The binder covers a strand of its target, a Uri superfamily endonuclease from Pseudomonadota, along with the loops and helical residues beside it. It is a minibinder of 63 residues that pairs one of its own strands with the target's. Every structure and outcome described here comes from prediction, and nothing has been measured.

Target sequence: MARKTGAAHSLPAASPATPEATLPEQAFCTYQIIFDLPAPARIAVGRFGSFDFPAGRYCYTGSARRAFEARIRRHLSREKRLRWHIDYLLSAPGVRIVDVHRLTLPECEVNRQTAGEIVVAGFGASDCRAACGSHLKRIGAAALP

Starting binder: NRYLEVIFKVFDKNGRLIQRSTKYVDISDKRDGDPVTVPFKPHSAFDIMEITVKGRVNKEITQ

Backbone model:
């Protein structure tokens, strides 16, 4: 009973071995950015092409070996040079980021587990050698304003 | 605009942190005391989940 006050993971606790004190620093390698596109849009994705994106909720799956948190901060910023495919979407008018996931699972495994429609084949997959098809999926409807 | 920042930390049976998810929940249409439902499904099997909630206000709109 008392030792199972593992509720210490959700509350500050003076347990004999606080789980936070014994845990390694997070080993996150994969992230997902969930965002809403409130209206259909034709978006030029750098030199990759111009595509029609239906309104909806989208999930972009990516990874970084170094500077993982800096990569996420960059995605969340609207003040950046446009370099990657995802930058053109996240900078589009009216786009709102609604969720950010940090995971220890590998990028392609997380992407494969993510159910959704592939709107643009090859999106965000230039470094992918596992034939993932696309690292951007439309997973649902956008939230109403 | 008013929003909540809801953070889910997901731990496996060995106590390892395997997922941290942040949701930005718009509450502009909510009054104090109104319930807010935040759906969440971890990517992996887990043992313990820790939930933290923070309130936020968009300062640019109020200036």
């Amino acid at each position: 009973m008392a030792r199972k006050t593992g509720a210490a993971h959700s509350l500050p606790a003076a347990s004999p071995a606080t789980p936070e004190a014994t845990l390694p620093e997070q080993a996150f390698c994969t992230y997902q950015i969930i965002f809403d596109l409130p209206a259909p849009a034709r978006i030029a994705v750098g030199r990759f092409g111009s595509f029609d994106f239906p309104a909806g909720r989208y999930c972009y799956t990516g990874s970084a070996r170094r500077a993982f948190e800096a990569r996420i901060r960059r995605h969340l910023s609207r003040e950046k040079r446009l370099r990657w495919h995802i930058d053109y979407l996240l900078s589009a008018p009216g786009v709102r980021i609604v969720d950010v996931h940090r995971l220890t699972l590998p990028e392609c495994e997380v992407n494969r587990q993510t159910a959704g429609e592939i709107v643009v084949a090859g999106f965000g997959a230039s470094d992918c050698r596992a034939a993932c098809g696309s690292h951007l999926k439309r997973i649902g409807a956008a939230a109403l304003p | 605009n008013r929003y909540l920042e809801v953070i889910f930390k997901v731990f496996d049976k060995n106590g390892r942190l395997i997922q941290r998810s942040t949701k930005y929940v718009d509450i502009s249409d909510k009054r104090d005391g109104d319930p807010v439902t935040v759906p969440f499904k971890p990517h992996s099997a887990f043992d313990i989940m820790e939930i933290t909630v923070k309130g936020r206000v968009n300062k640019e709109i109020t200036q």

At the start, the binder's second strand, from I18 to Y24, forms backbone hydrogen bonds with target V98, V100, R102 and T104. Two binder loop residues add to this: L17 rests on target F28, and H43 reaches target Q32 and L103. Each design makes its substitutions in the running best, initially this binder, and is compared with it.

The first design combines R20E with K30Y, a loop substitution away from the interface. R20, on the pairing strand, lies against target F28 and R102 and forms a salt bridge with target E69. Predicted binding is stronger, and this becomes the running best. E20 gives up that bridge but keeps the packing and backbone pairing. Removing a positive charge from beside R102 probably relieves repulsion, although K30Y may contribute.

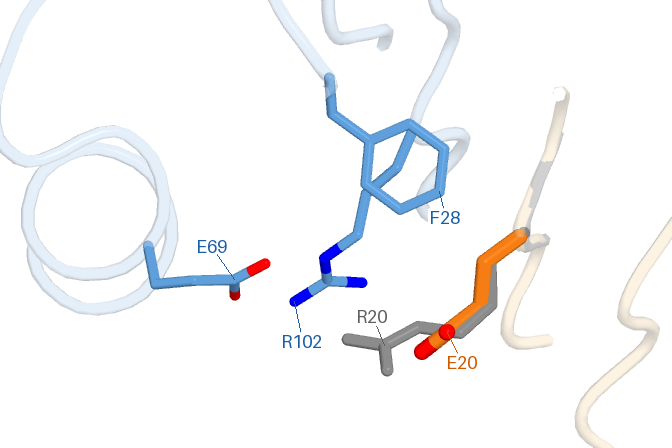
R20E beside target F28, E69 and R102, with the old side chain gray, the new one orange and target residues blue. Only one of the repeated predictions is pictured each time, with dashes for its possible hydrogen bonds; the text counts only contacts that most of the models share.

N1P, at the start of the first strand, and I51V, in a loop, replace residues with no lasting hold on the target. The calculation disfavors the pair. Neither new residue engages the target, and the contacts leave the loss unexplained.

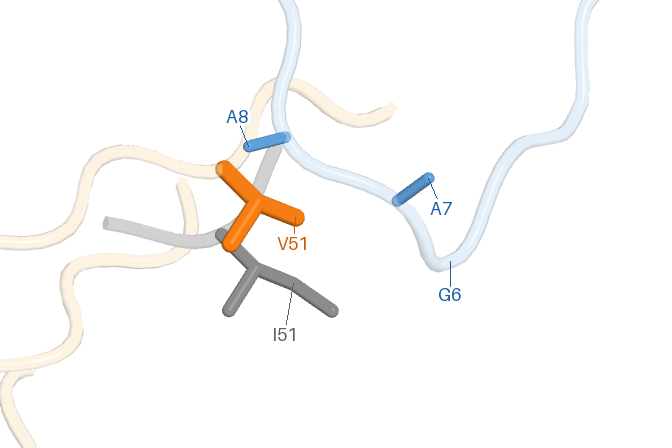
I51V with target G6, A7 and A8.

F40Y and E50D both fall in loops, where F40 grazes target H101 and E50 makes no regular contact. Predicted binding is weaker. Y40 leaves H101, binder S21 and H43 stop resting against it, and H43 loses its hydrogen bond to target Q32. A small repositioning of the binder may be responsible.

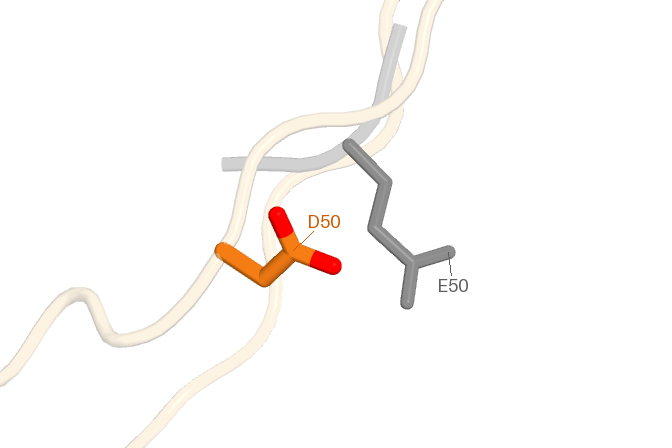
E50D, with the old binder overlaid on the new pose and no target residue near enough to draw.

The next design brings together K9E, in the first strand, and the loop substitutions S44P and M49K. Of the old residues, only S44 brushes the target, at L105. This design is favored by the calculation and becomes the running best. P44 lies lightly against target Q113, while binder H43 leaves target Q32 and H101 to rest on V110 and hydrogen-bond to its backbone. E20 also gains a salt bridge with target R102. Proline may steady the loop in this arrangement, but its effect is not isolated.

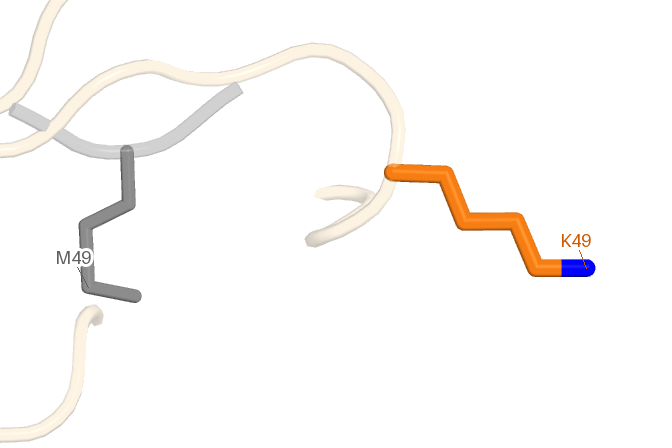
M49K, with the old binder overlaid and no target residue near enough to draw.

E20P is joined by R56H and E60D, which sit in the third strand, clear of the target. E20 contacts target F28 and pairs with R102 through both backbone and charge. The result is weaker predicted binding. P20 keeps packing and a backbone bond, but it cannot form the salt bridge, and proline generally fits strands poorly. Either drawback could matter.

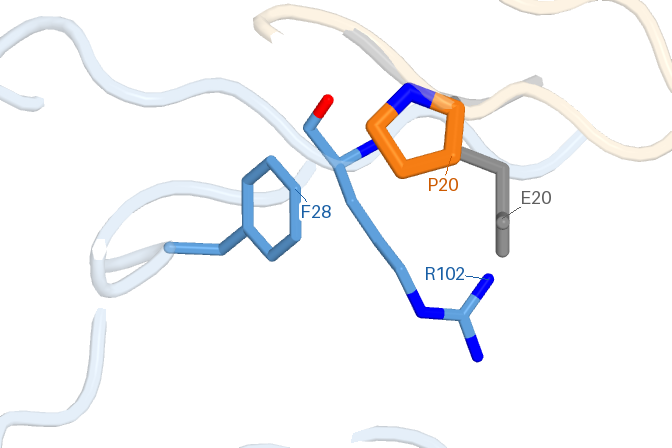
E20P beside target F28 and R102.

R2Q changes a first-strand residue off the interface, while I18Y and T22N change residues whose backbones bond to target T104 and V100, respectively. Predicted binding is much weaker. Those bonds survive and N22 adds one to target R102, but E20 loses its salt bridge. Asparagine may compete for R102, and it suits a strand less well than threonine does, though the cause remains uncertain.

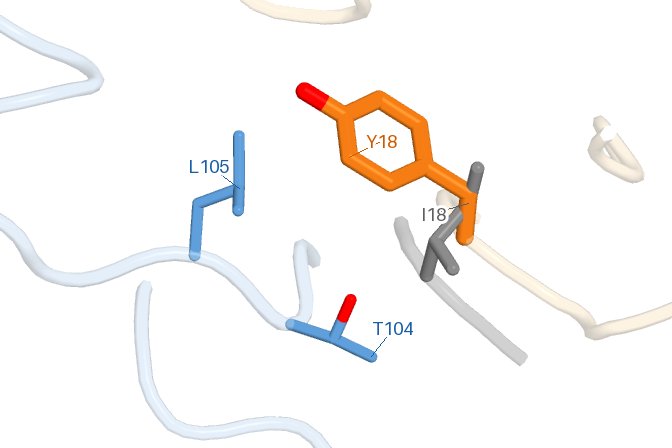
I18Y beside target T104 and L105.

K23S replaces a pairing-strand lysine that lies against target D99 and forms a salt bridge with it; D34Q alters a loop residue outside the interface. Predicted binding is essentially unchanged, and the running best stays. S23 hydrogen-bonds to D99, which may compensate. The bridge from E20 to target R102 also disappears, so neither ion pair seems indispensable.

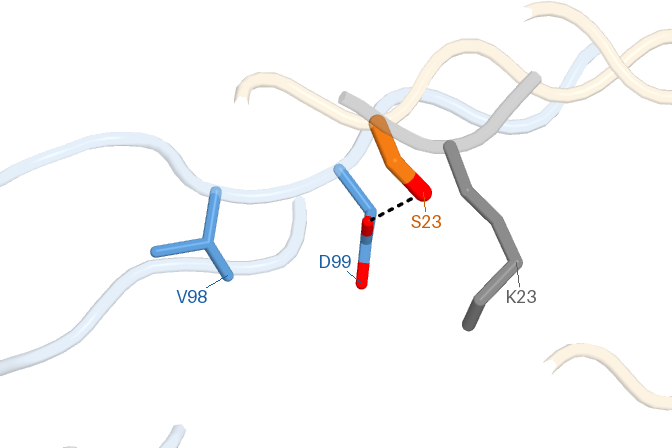
K23S beside target V98 and D99.

E9D, D26S and E60Q fall one in each strand, at residues that do not normally meet the target. The calculation shows no clear preference. Q60 just reaches target A14, and E20 again loses its salt bridge, suggesting that this bridge comes and goes at little cost.

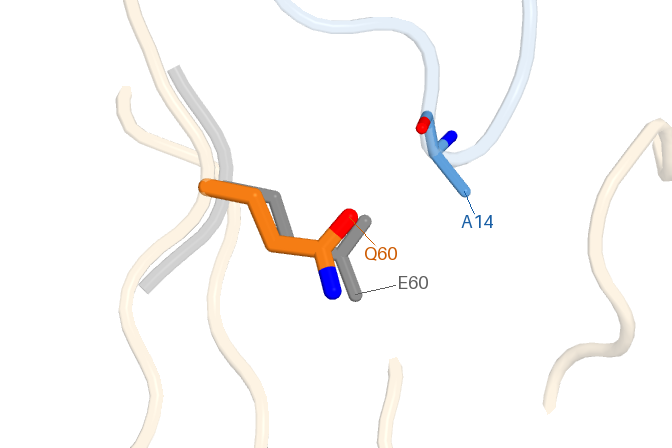
E60Q near target A14, with the old binder overlaid.

R2L in the first strand, D32M in a loop and K59W in the third strand exchange charged residues outside the interface for hydrophobic ones. The design is disfavored by the calculation. None gains a contact, so the interface offers no explanation; nonpolar groups left exposed are generally a liability for a small protein.

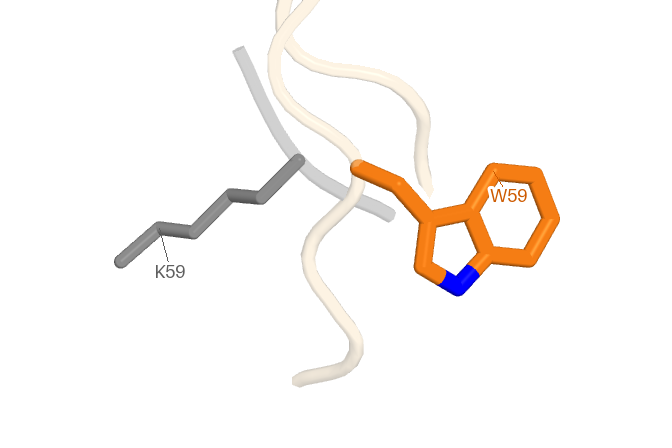
K59W, with the old binder overlaid and no target residue near enough to draw.

L17A shortens the loop residue resting on target F28, and D32E lengthens one that stays clear of the target. Predicted binding holds about level. A17 only skims target Q26, F28 and T104, and H43 loses its hydrogen bond to target V110. The bulk of leucine appears to be dispensable.

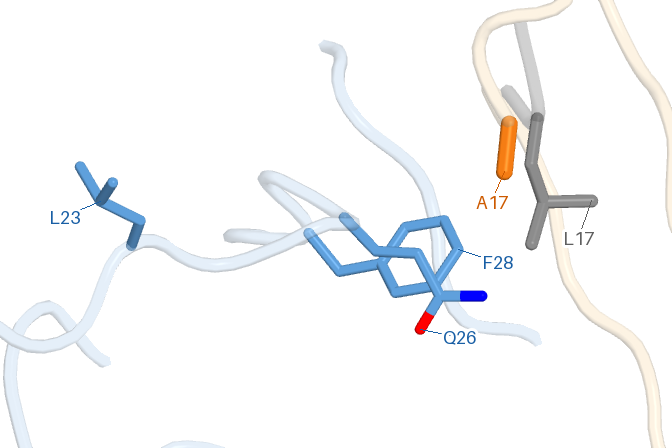
L17A near target L23, Q26 and F28.

I51V returns, now with I61Y in the third strand; neither isoleucine has a regular partner on the target. Predicted binding is stronger, making this the running best. The new residues also stay off the interface, so the contacts do not account for the gain. I51V has now appeared in both a disfavored and a favored design, which shows how hard it is to judge one substitution within a group.

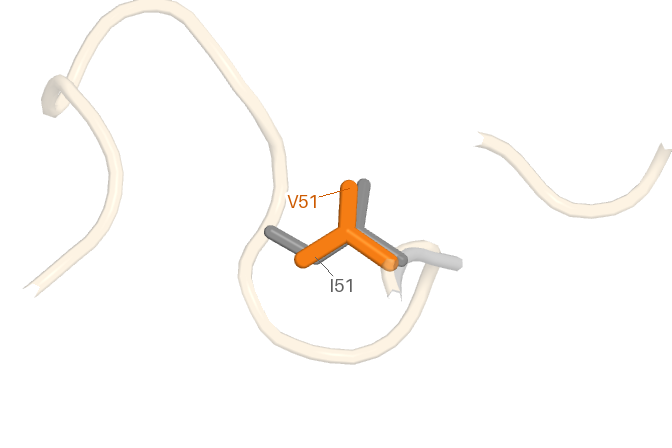
I51V, with no target residue near enough to draw.

G15I, Y24V and Q63D come next. G15, in a loop, grazes target L23, and the terminal Q63 is free of the target. Y24, on the pairing strand, lies against target V98 and bonds through its backbone to V98 and R96. The calculation disfavors this combination. V24 retains only the backbone pairing with V98, I15 makes no lasting contact, and E20 eases away from target R102. Valine is probably too small to cover the surface that the ring did.

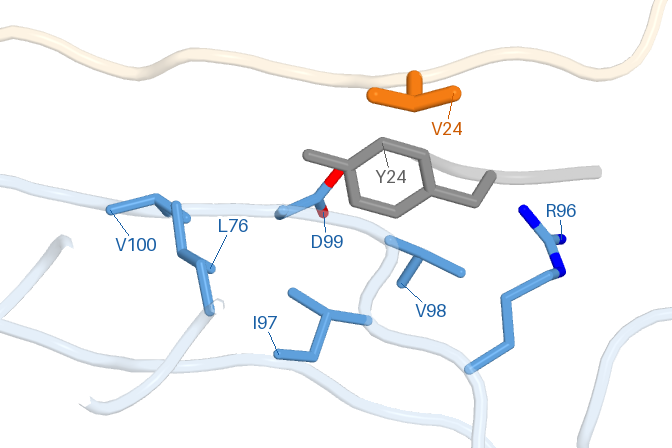
Y24V among target L76 and R96 to V100.

Another design makes I18L, Y24F and H43A. I18 bonds to target T104, and Y24 to target R96 and V98. The loop residue H43 now nestles against target L103, V110 and Q113, with hydrogen bonds to V110 and T114. There is little change in predicted binding. L18 keeps its bonds, as does F24, which lies against target I97, V98 and V100. A43 merely brushes L103, and binder F46 loses its contact there. Broader packing by phenylalanine may offset the loss of histidine, or H43 may matter less than its contacts imply.

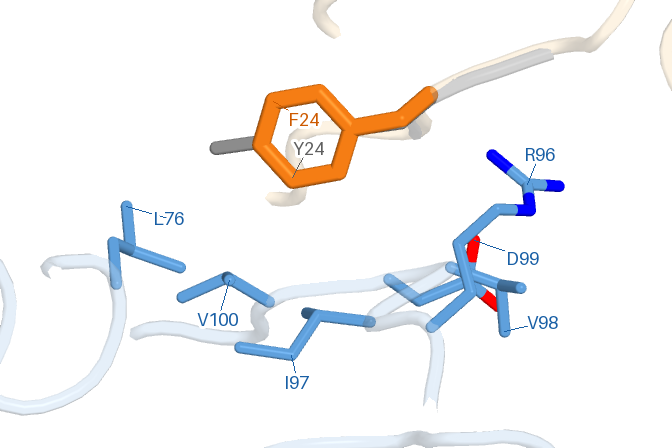
Y24F among target L76 and R96 to V100, with the old binder overlaid.

L17W and P44N alter loops on either side of the pairing strand, where L17 rests on target Q26 and F28, and P44 lightly meets target Q113. The pair is strongly disfavored by the calculation. W17 keeps only F28, and N44 leaves the target. H43 loses its hydrogen bonds to target V110 and T114, and binder A45 lifts off Q113. This fits a role for proline in shaping the loop, although the bulky tryptophan could also displace the binder.

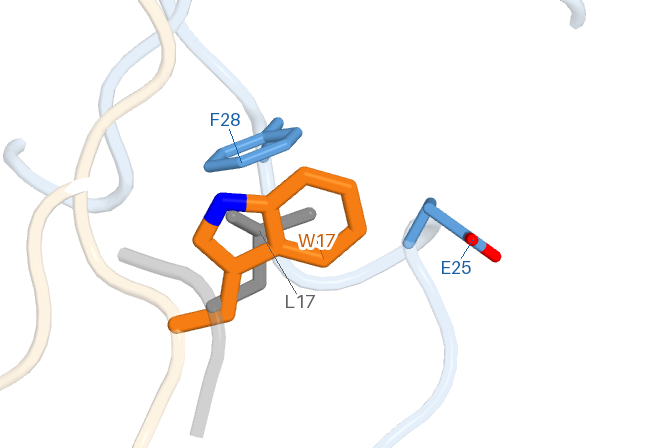
L17W near target E25 and F28, with the old binder overlaid.

R16K, K23G and H43S affect, in turn, a loop residue grazing target L23, the partner of target D99, and the histidine beside target V110. Predicted binding weakens sharply. K16 meets target Q26, G23 makes only faint contact, and S43 moves to target Q32 and H101. Along the strand, Q19 and S21 lose their packing against target L103 and H101. Since serine at 23 and alanine at 43 were tolerated, a flexible glycine within the strand is a plausible cause, as is the relocated loop.

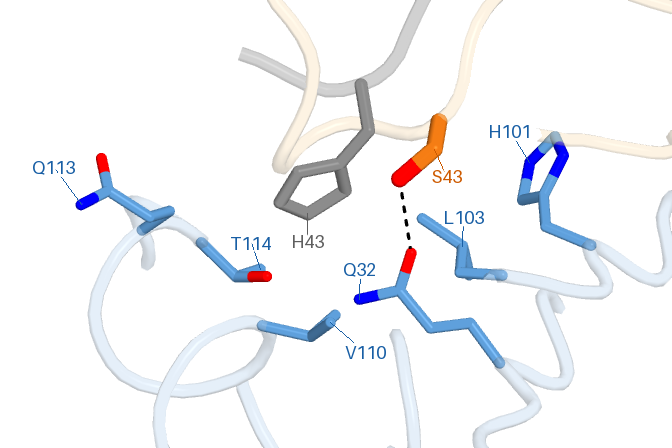
H43S among target Q32, H101, L103, V110, Q113 and T114.

I18M, E20R and P44V replace the residues facing target T104, R102 and Q113, respectively. The calculation disfavors them by a wide margin. M18 keeps the backbone bonds and V44 still grazes Q113, but R20 again places a positive charge next to R102. H43 also abandons target V110 and T114 for L105. Renewed repulsion and the loss of proline may both contribute.

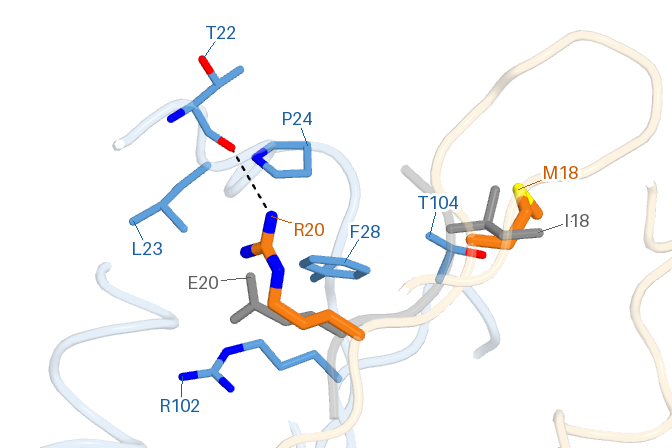
E20R and I18M near target F28, R102 and T104, with the old binder overlaid.

L17D and Y24L change the leucine on target Q26 and F28 and the tyrosine on target V98. Predicted binding is weaker. D17 makes only glancing contacts, while L24, like valine before it, loses the packing on V98 and the bond to target R96. Position 24 seems to need a ring, though a carboxylate beside the nonpolar F28 may also carry a cost.

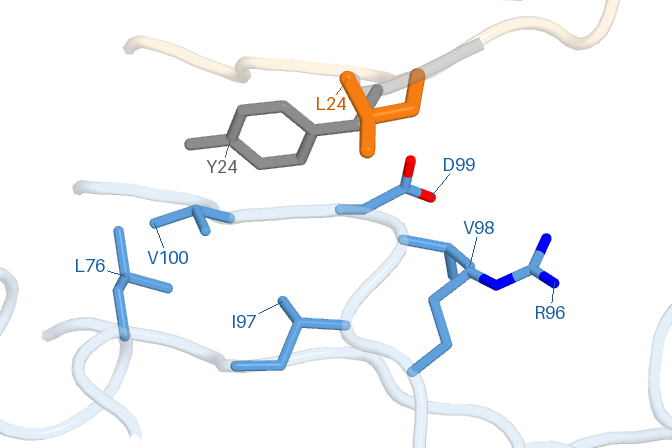
Y24L among target L76 and R96 to V100.

E20D shortens the partner of target R102, while A45S and F46M alter loop residues lying against target Q113 and against target L103 and L105, respectively. The calculation gives much weaker predicted binding. D20 forms no salt bridge, S45 hydrogen-bonds to Q113, M46 keeps only L105, and H43 loses its bond to target T114. Because the bridge has been lost harmlessly before, poorer loop packing or aspartate's low strand propensity may matter more.

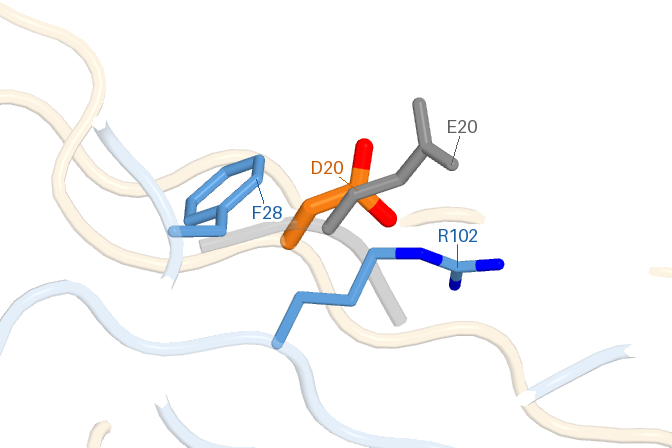
E20D beside target F28 and R102, with the old binder overlaid.

N14F changes a loop residue that brushes target L23, and I18V one whose backbone bonds to target T104. The calculation finds little difference, and the running best stands. Both new residues keep these contacts, although E20 packs less closely against target R102. Position 18 appears to act mainly through its backbone.

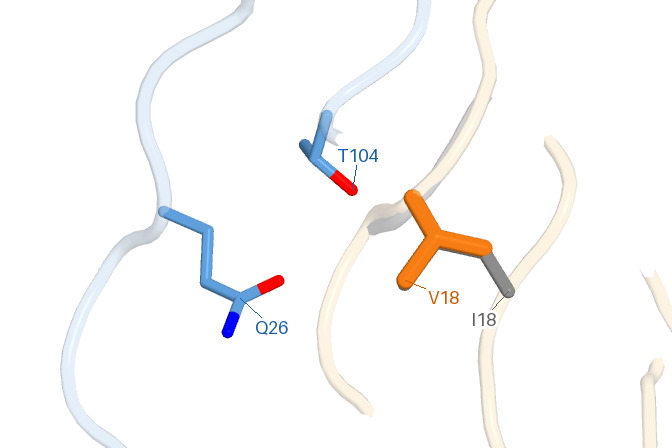
I18V near target Q26 and T104, with the old binder overlaid.

The best design overall is the one that added I51V and I61Y, and it also carries K9E, R20E, K30Y, S44P and M49K. Its predicted binding is much stronger than that of the starting binder, and its interface is modelled with confidence.

Final binder: NRYLEVIFEVFDKNGRLIQESTKYVDISDYRDGDPVTVPFKPHPAFDIKEVTVKGRVNKEYTQ

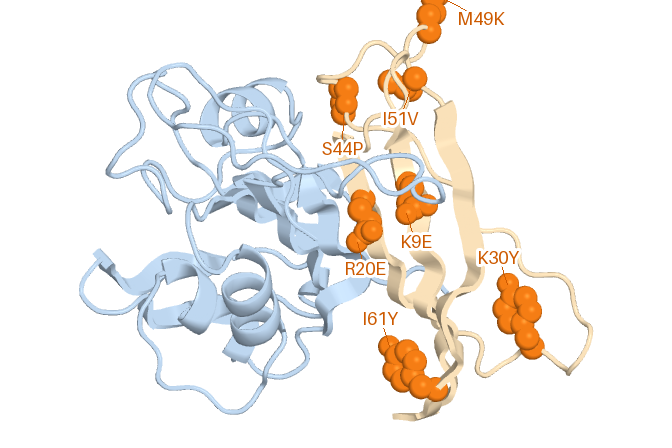
The final complex, with the target pale blue, the binder pale orange and side chains that differ from the start as orange spheres.

The predictions favor a binder whose residues 18 to 24 form a regular strand paired with target V98 to T104. Along it, they favor isoleucine, leucine or valine at 18, glutamate at 20 beside target R102, lysine or serine at 23 facing target D99, and an aromatic ring at 24 over target V98. Leucine or alanine serves at 17, next to target F28. The favored loop has proline at 44 and phenylalanine at 46, covering target L103, L105 and the helix bearing V110 and Q113; H43 fits there but is not always required.

The features to avoid, as far as grouped substitutions allow a judgment, are a positive charge at 20, proline, glycine, asparagine or aspartate in the middle of the pairing strand, an aliphatic side chain at 24, tryptophan or aspartate at 17, and replacement of P44. Preserving the strand and the loop's shape appears to matter more to predicted binding than keeping any single salt bridge.